The starting design is a 90-residue helical minibinder that lays its second and third helices across a mostly loop-built surface of its target, an RlpA-like double-psi beta-barrel domain-containing protein from Bradyrhizobium.

Target: MVLAVVAPPAHAETCIASQYGVGDGYHGRRTASGTRFNTFARDPYTVAHKSRPFGSSVTITNLSNRRSIRAVVTDRGPFVAGRCIDLGRAGADALGMGGTARVSVQ

Starting binder: STKDELRKLLPNIEPAKLDDVLKQAEDMTKGAVRQYKATGNLAAMEKQLEAIAAGALRQLIKEDPGMSEEKRKEALKLLRKLVQETVEQQ

The predicted pose of the binder on its target:
């Protein structure tokens, strides 16, 4: 049955997610928006993304275990080819990911 | 060039890794300009440009954790300059 065929996601992407804020000296530093980065923040989780508008919400799904979180874009990065999103430690733990994971980002 | 100044300032970072970070910063800057051209929102673009420069520095510090505070300040100045030069080329 195809009655519920949904239009393709407007900006879904698949990329490698990574983490920041643990052991790298960034936890507690001021973001460009003037807030302090808290790698342990939740409700909301926060992420860096290469292009999505600051303040926008994204849904991140770990493709190996299908766990998902919603997060708010607060920063730019990662600065590594093939990656599109950096999570704080809290978000990475909620996704059940290690240092990196292949993700879908909506 | 600004890239040459960064290479001289940061000799402990593998050149290919440094160049990758700078390429990512330039590409993100081009994206920010495209968004500005589409929306007219200058303040949003300026916030993105600062986030790009600061985020690039974060990656460079990750590649050289022993980078002195003096080098960090100078690197940020040069990254801001690179980002601004990229804007001007668009």
């Amino acid at each position: 049955m195809v009655l519920a065929v949904v239009a393709p996601p407007a900006h879904a992407e698949t990329c490698i997610a990574s983490q920041y804020g643990v052991g790298d000296g960034y936890h507690g530093r001021r973001t460009a928006s003037g807030t302090r980065f808290n790698t342990f923040a939740r409700d909301p989780y926060t992420v860096a993304h290469k292009s999505r508008p600051f303040g926008s919400s994204v849904t991140i799904t770990n493709l190996s275990n299908r766990r998902s979180i919603r997060a708010v874009v607060t920063d730019r990065g990662p600065f590594v080819a093939g990656r599109c999103i950096d999570l704080g430690r809290a978000g990475a733990d909620a996704l059940g990911m290690g240092g990196t994971a292949r993700v879908s980002v909506q | 060039s600004t890239k040459d100044e960064l290479r001289k300032l940061l000799p402990n970072i593998e050149p290919a890794k440094l160049d990758d970070v700078l390429k990512q910063a330039e590409d993100m800057t081009k994206g920010a300009v495209r968004q500005y051209k589409a929306t007219g929102n200058l303040a949003a673009m300026e916030k993105q440009l600062e986030a790009i420069a600061a985020g690039a520095l974060r990656q460079l510090i990750k590649e050289d954790p022993g980078m002195s505070e003096e080098k960090r300040k100078e690197a940020l100045k040069l990254l801001r300059k690179l980002v601004q030069e990229t804007v001007e080329q668009q």

The binder's Gln24, Ala25, Met28, Ile52, Ala56 and Gln59 gather around the target's Phe79. Its Gln48 hydrogen-bonds to target Arg76, and its Arg58 lies against target Tyr20 and Tyr26. Every binding verdict here comes from scoring predicted structures, so neither structures nor outcomes are measured. Residues belong to the binder unless marked as the target's, and the parent is the best design so far.

The first variant puts leucine in place of Asp20, arginine in place of Val21 and leucine in place of Gln24. Asp20 and Val21 only graze the target's Phe79 loop, while Gln24 rests on it and hydrogen-bonds to target Lys50. With these edits in place, predicted engagement is far worse than the parent's. No reliable pose emerges, so the cause is unclear, though a bulky, charged arginine may sit badly beside that ring.

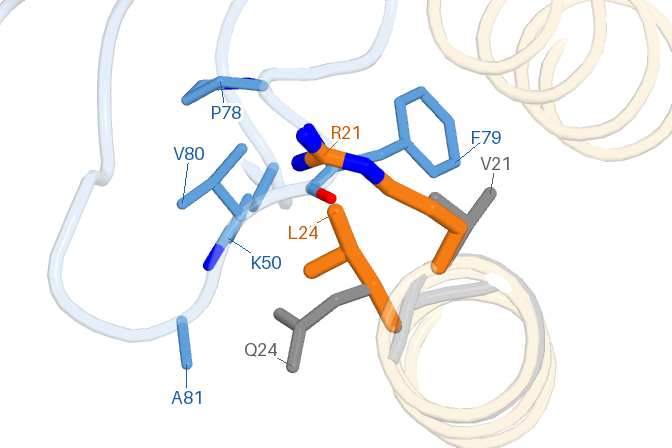
Leucine for Gln24 and arginine for Val21 are overlaid on the parent's pose, with old side chains gray, new ones orange and target residues, including Lys50 and Phe79, blue. Each close-up shows one of several predicted models, with close polar atoms joined by dashes; the text follows the consensus of the predictions, so the two can differ.

Next come histidine in place of Gly55, valine in place of Ala56 and asparagine in place of Arg58. The two small residues sit by target Phe79, and Arg58 adds a salt bridge with target Asp75 to its tyrosine contacts. The computed effect on binding is strongly negative. The binder finds no convincing placement, plausibly through crowding, loss of the arginine, or both.

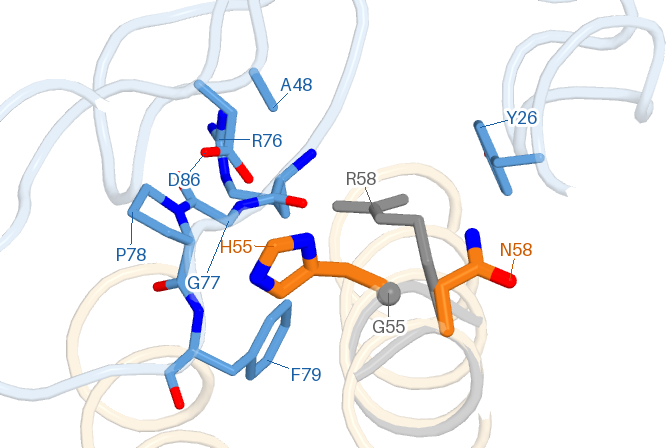
Asparagine for Arg58 and histidine for Gly55 are overlaid on the parent's pose near target Tyr26, Arg76 and Phe79.

Glutamate in place of Arg72 reverses a positive charge close to the target's Arg29. Following this edit, the binder is predicted to bind more weakly. Glu72 finds no lasting partner, and helix 3 loses some packing on target Phe54 and Arg76. The local contacts don't explain that distant loss.

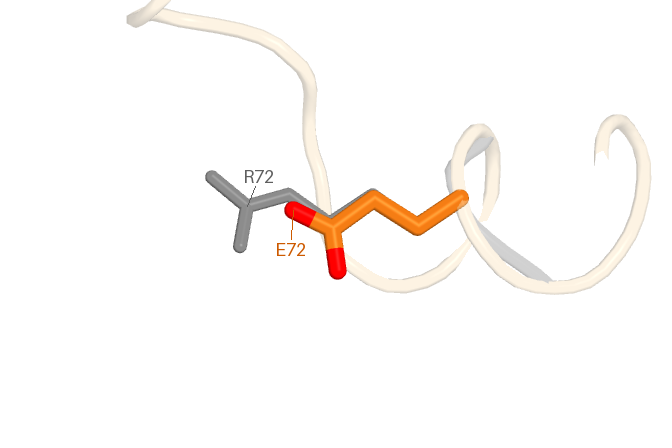
Glutamate for Arg72 is shown with the parent laid onto the variant's pose.

Another variant has glutamate in place of Gln35, valine in place of Ile52 and methionine in place of Arg58. Gln35 bonds to the backbone of target Ser51, Ile52 leans on target Arg76 and Phe79, and Arg58 pairs with target Asp75. When introduced, these edits severely impair modelled binding. There is no trustworthy pose. Methionine cannot form arginine's salt bridge, which may be part of the reason.

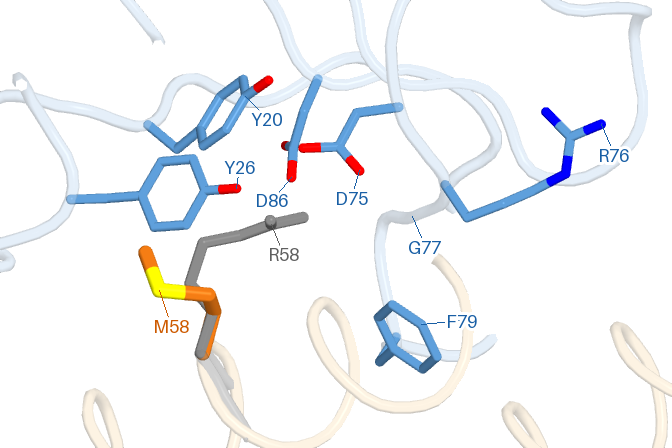
Methionine for Arg58 is overlaid on the parent's pose among target Tyr20, Tyr26 and Asp75.

Now take glutamine in place of Lys47, glutamate in place of Gln48 and glutamine in place of Lys62. Lys47 and Gln48 touch target Phe54, Gln48 also bonds to target Arg76, and Lys62 brushes target Gln19. What this set does, basically, is boost predicted binding, and it becomes the parent. Glu48 forms a salt bridge with target Arg76, Gln62 hydrogen-bonds to target Asp24, and Gln47 makes only light contact. The new charge pair is a likely contributor, though it isn't tested alone.

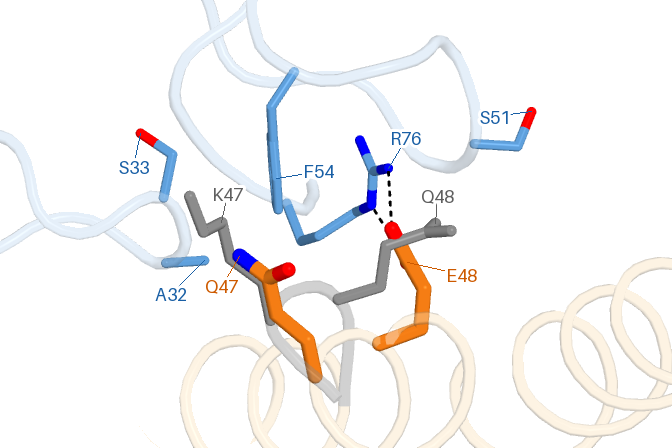
Glutamate for Gln48 and glutamine for Lys47 appear with target Phe54 and Arg76.

On that parent go tyrosine in place of Ile52, leucine in place of Arg58 and glutamine in place of Arg72. Ile52 touches target Phe79, Arg58 now pairs with target Asp86, and Arg72 is near target Arg29. With these edits, the binder likely ranks far below the parent. No dependable pose results, perhaps because leucine lacks arginine's polar reach or tyrosine is too large.

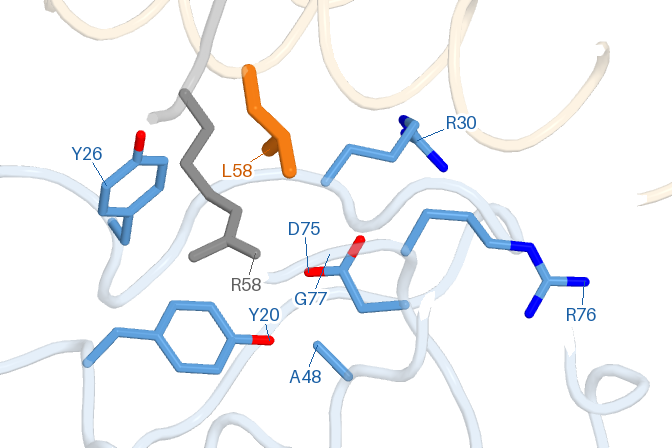
Leucine for Arg58 appears with target Tyr20, Tyr26 and Asp75.

The next edits are valine in place of Leu18, aspartate in place of Gln47 and glutamine in place of Glu48. Of the old residues, only Glu48 has a firm contact, its bridge to target Arg76. With these in place, the modelled binder engages the target much less well. None of the new residues holds a contact. Losing the bridge probably matters, but the starting design also has Gln48, so the other edits may share the blame.

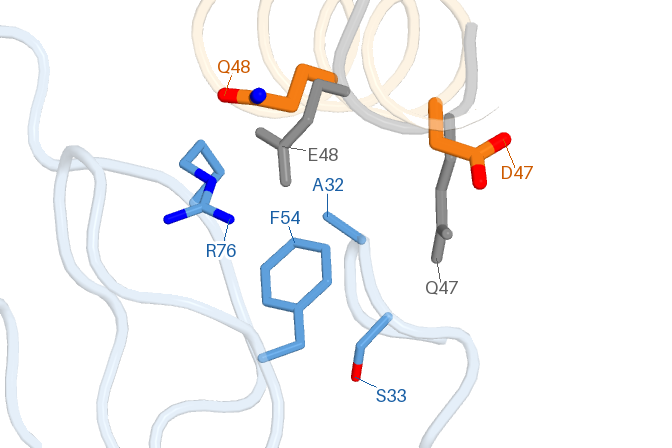
Glutamine for Glu48 and aspartate for Gln47 are drawn beside target Phe54 and Arg76.

Then we have aspartate in place of Gln24, glutamate in place of Ala38 and lysine in place of Gln62. Gln24 spans target Lys50, Phe79, Val80 and Ala81, Ala38 has no regular partner, and Gln62 bonds to target Asp24. The predicted effect is heavily negative. Asp24 gains a salt bridge with target Lys50 and Lys62 lies on target Tyr26, but positions 20, 24 and 25 all lose contacts with the target's Phe79 loop. Covering that loop seems to be worth more than the charge pair.

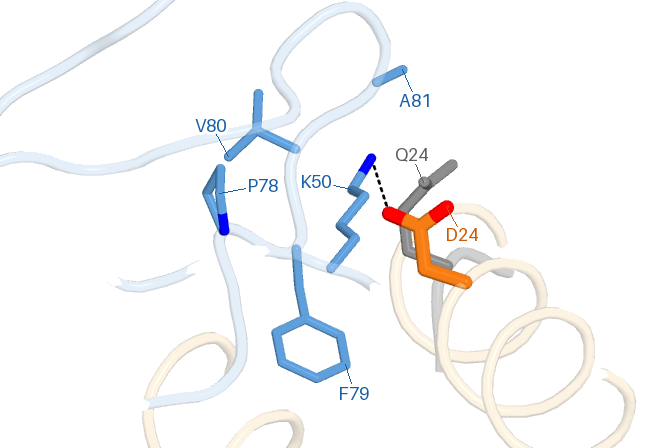
Aspartate for Gln24 is drawn with target Lys50, Phe79 and Val80.

Lysine in place of Gln84 alters a helix 4 position with no stable target contact. Following this edit, the binder is expected to bind about as strongly as before, and the parent stays. The lysine makes no lasting contact either, which presumably explains it.

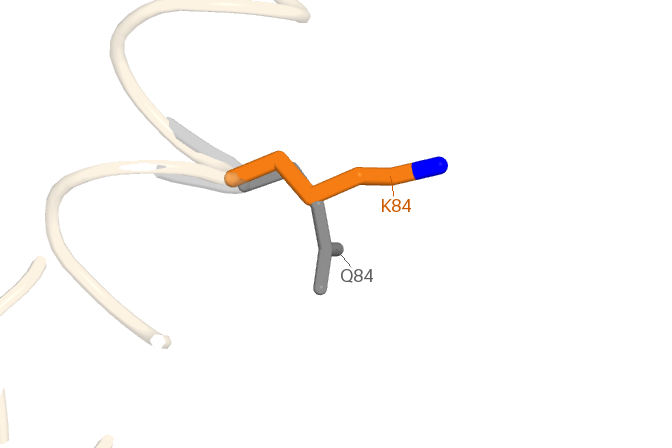
Lysine for Gln84 is seen in close-up.

Consider glutamate in place of Asp20, lysine in place of Ile52 and alanine in place of Arg58. Asp20 bonds to the backbone of target Ala81, Ile52 meets target Phe79, and Arg58 bridges to target Asp86. Introduced together, these edits sharply impair computed binding. The pose is unresolved. Stripping away the arginine and putting a charge against the target's phenylalanine are both plausible causes.

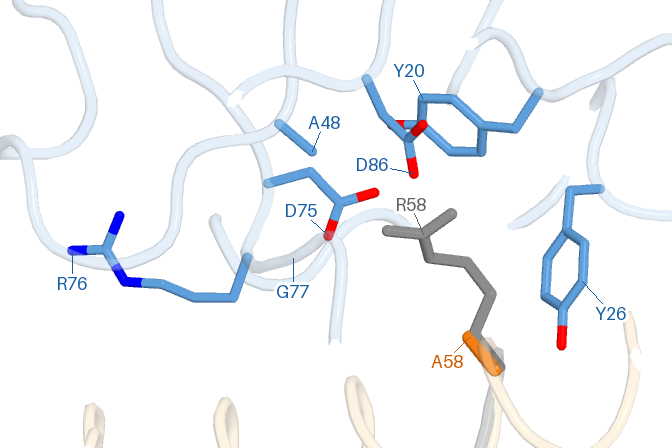
Alanine for Arg58 is overlaid on the parent's pose near target Tyr20, Tyr26 and Asp86.

The following variant has serine in place of Gln47, glutamine in place of Ala51 and leucine in place of Arg58. Gln47 skims the target, Ala51 contacts target Ala32 and Arg76, and Arg58 occupies the target's tyrosine site. What these edits do is greatly reduce predicted binding. The binder sits differently, with Ser47 free, Gln51 bonding to target Arg76 and the backbone of target Phe54, and Leu58 over by target Phe54 and Thr74. This suggests that Arg58 helps set the orientation.

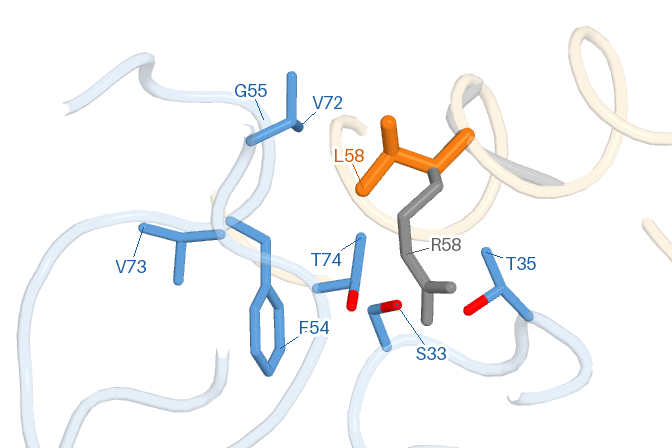
Leucine for Arg58 appears near target Phe54, Gly55 and Thr74, with the parent laid onto the variant's pose.

Next are phenylalanine in place of Asp20, methionine in place of Ile52 and leucine in place of Glu69. The old residues respectively bond to target Ala81, rest on target Phe79 and graze target Arg29. With these edits, the binder likely falls far below the parent. Without a credible pose the reason is uncertain, although phenylalanine cannot make aspartate's side-chain hydrogen bond.

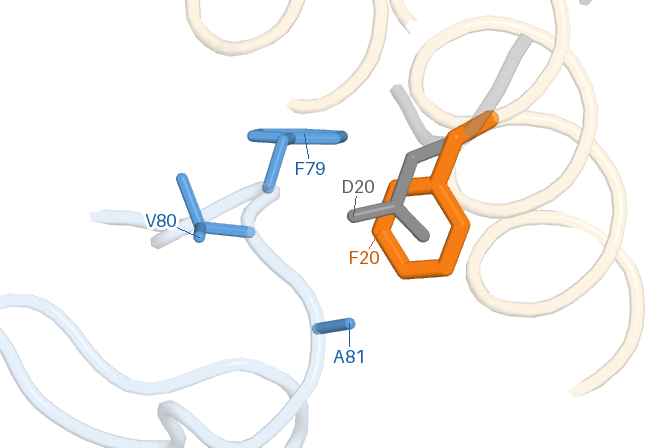
Phenylalanine for Asp20 is drawn with target Phe79, Val80 and Ala81.

Another set puts isoleucine in place of Gln24, tryptophan in place of Ile61 and glutamine in place of Arg72. Gln24 bonds to target Lys50, Ile61 touches target Tyr26, and Arg72 faces the like-charged target Arg29. With these in place, the target is predicted to be engaged better, and all three carry forward. Ile24 packs against target Lys50, Phe79 and Val80, Trp61 covers target Gly25 and Tyr26, and Gln72 just reaches target Arg29. Broader nonpolar packing and less repulsion may outweigh contacts lost at positions 20, 51 and 52.

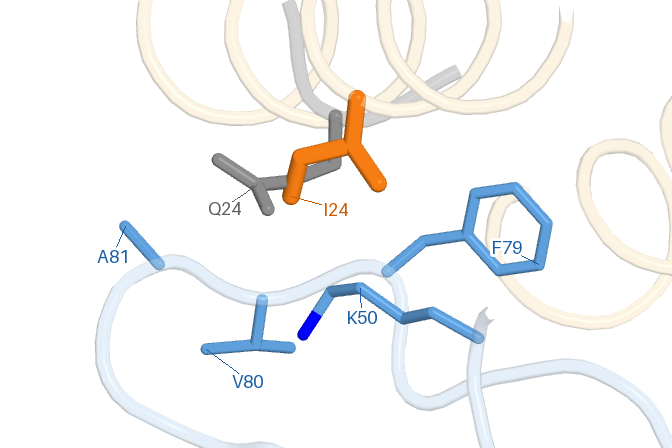
Isoleucine for Gln24 is drawn with target Lys50, Phe79 and Val80.

This parent then receives isoleucine in place of Gly55 and valine in place of both Ala56 and Gln62. Gly55 and Ala56 lie by target Phe79, and Gln62 lightly touches target Tyr20 and Asp24. The modelled effect is strongly negative. No clear pose survives even with Arg58 retained, which hints that branched side chains at 55 and 56 prevent a close approach.

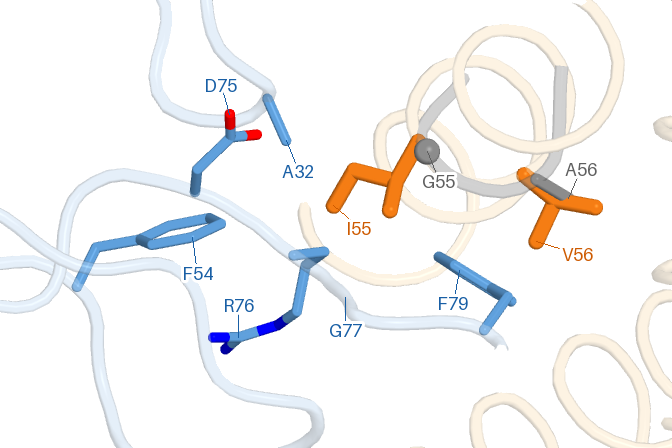
Isoleucine for Gly55 and valine for Ala56 are overlaid on the parent's pose near target Arg76 and Phe79.

Arginine in place of Gln72 restores the original residue where glutamine brushes target Arg29. Following this edit, computed binding is about as strong as before, so Gln72 stays. Arg72 has no steady partner, Trp61 loses its packing, and Ala51 regains target Arg76. The earlier gain therefore probably owes more to Ile24, Trp61 or both than to Gln72.

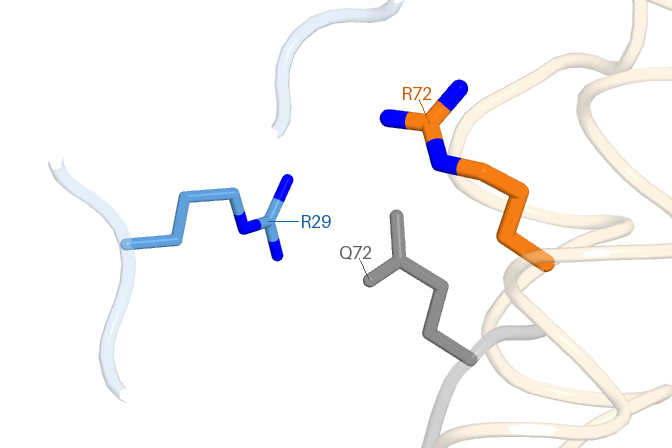
Arginine for Gln72 is shown with target Arg29.

Now come serine in place of Asp20, arginine in place of Ile24 and methionine in place of Ile52. Asp20 and Ile52 make only glancing contacts here, while Ile24 lies on target Lys50, Phe79 and Val80. Once introduced, these edits badly impair predicted binding. The binder shifts, leaving Ser20 unpartnered, Met52 grazing target Gly23 and Arg24 near target Arg29. Repulsion between Arg24 and target Lys50 may disfavor the original pose.

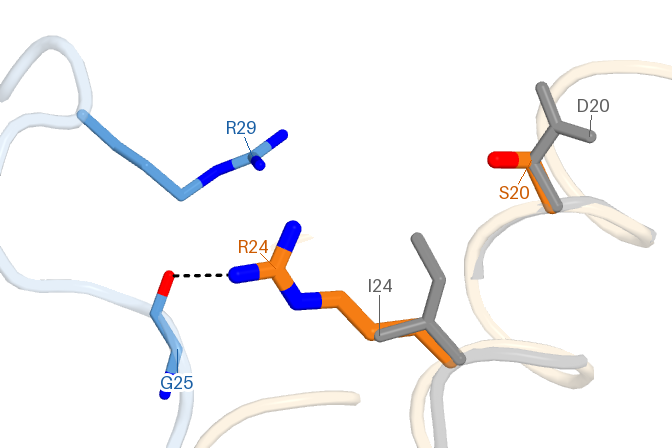
Arginine for Ile24 and serine for Asp20 appear with target Gly25 and Arg29, with the parent laid onto the variant's pose.

Glutamate in place of Asp20 lengthens a side chain that only just reaches target Ala81. What this edit does, basically, is boost expected binding, and it is kept. Glu20 lies against target Val80 and hydrogen-bonds to the backbone of target Ala81, while Gln59 gains a bond to the backbone of target Phe79. The extra methylene apparently supplies the needed reach without changing the charge.

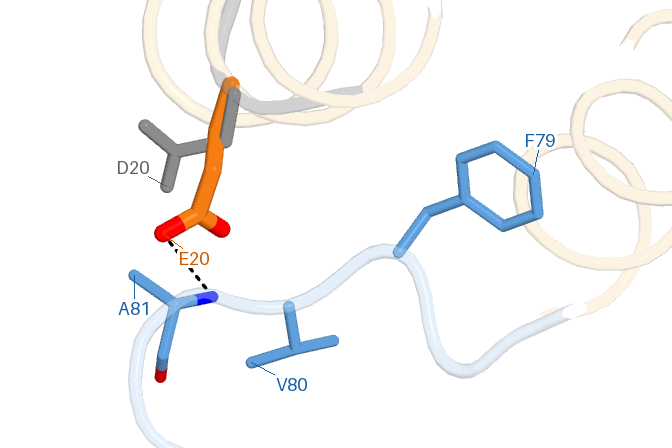
Glutamate for Asp20 is drawn with target Phe79, Val80 and Ala81.

That variant is the best overall, with a confidently modelled interface and predicted binding far better than the start's. It carries Glu20, Ile24, Gln47, Glu48, Trp61, Gln62 and Gln72.

Final binder: STKDELRKLLPNIEPAKLDEVLKIAEDMTKGAVRQYKATGNLAAMEQELEAIAAGALRQLWQEDPGMSEEKQKEALKLLRKLVQETVEQQ

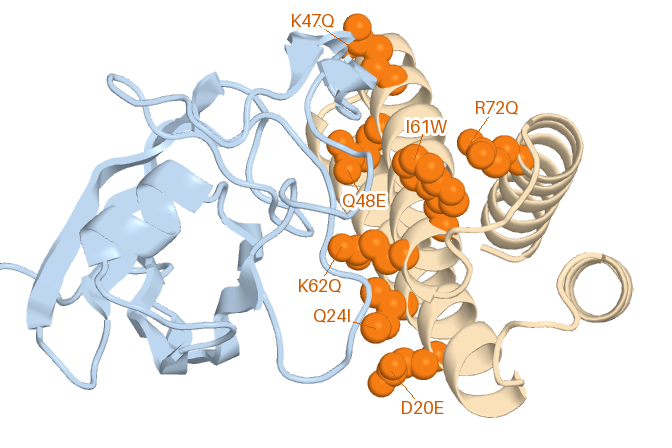
The final complex shows the target in pale blue and the binder in pale orange, with side chains that differ from the start as orange spheres.

For this target, the predictions favor a snug, largely nonpolar cradle for its Phe79, built from Val21, Ile24, Ala25, Met28, Ala56 and Gln59. Around it they favor glutamate at 20 to reach the loop backbone, glutamate at 48 to pair with target Arg76, and probably a broad aromatic at 61 over target Tyr26. Arg58 looks like the polar anchor, lying against target Tyr20 and Tyr26 while pairing with target Asp75 and Asp86.

They argue against replacing Arg58 or Ile52, enlarging Gly55 and Ala56, or putting a charge at 24, although each of those warnings rests on variants with several edits. Glutamate at 72 is disfavored on its own, despite the nearby target arginine, so a neutral glutamine is a reasonable choice there.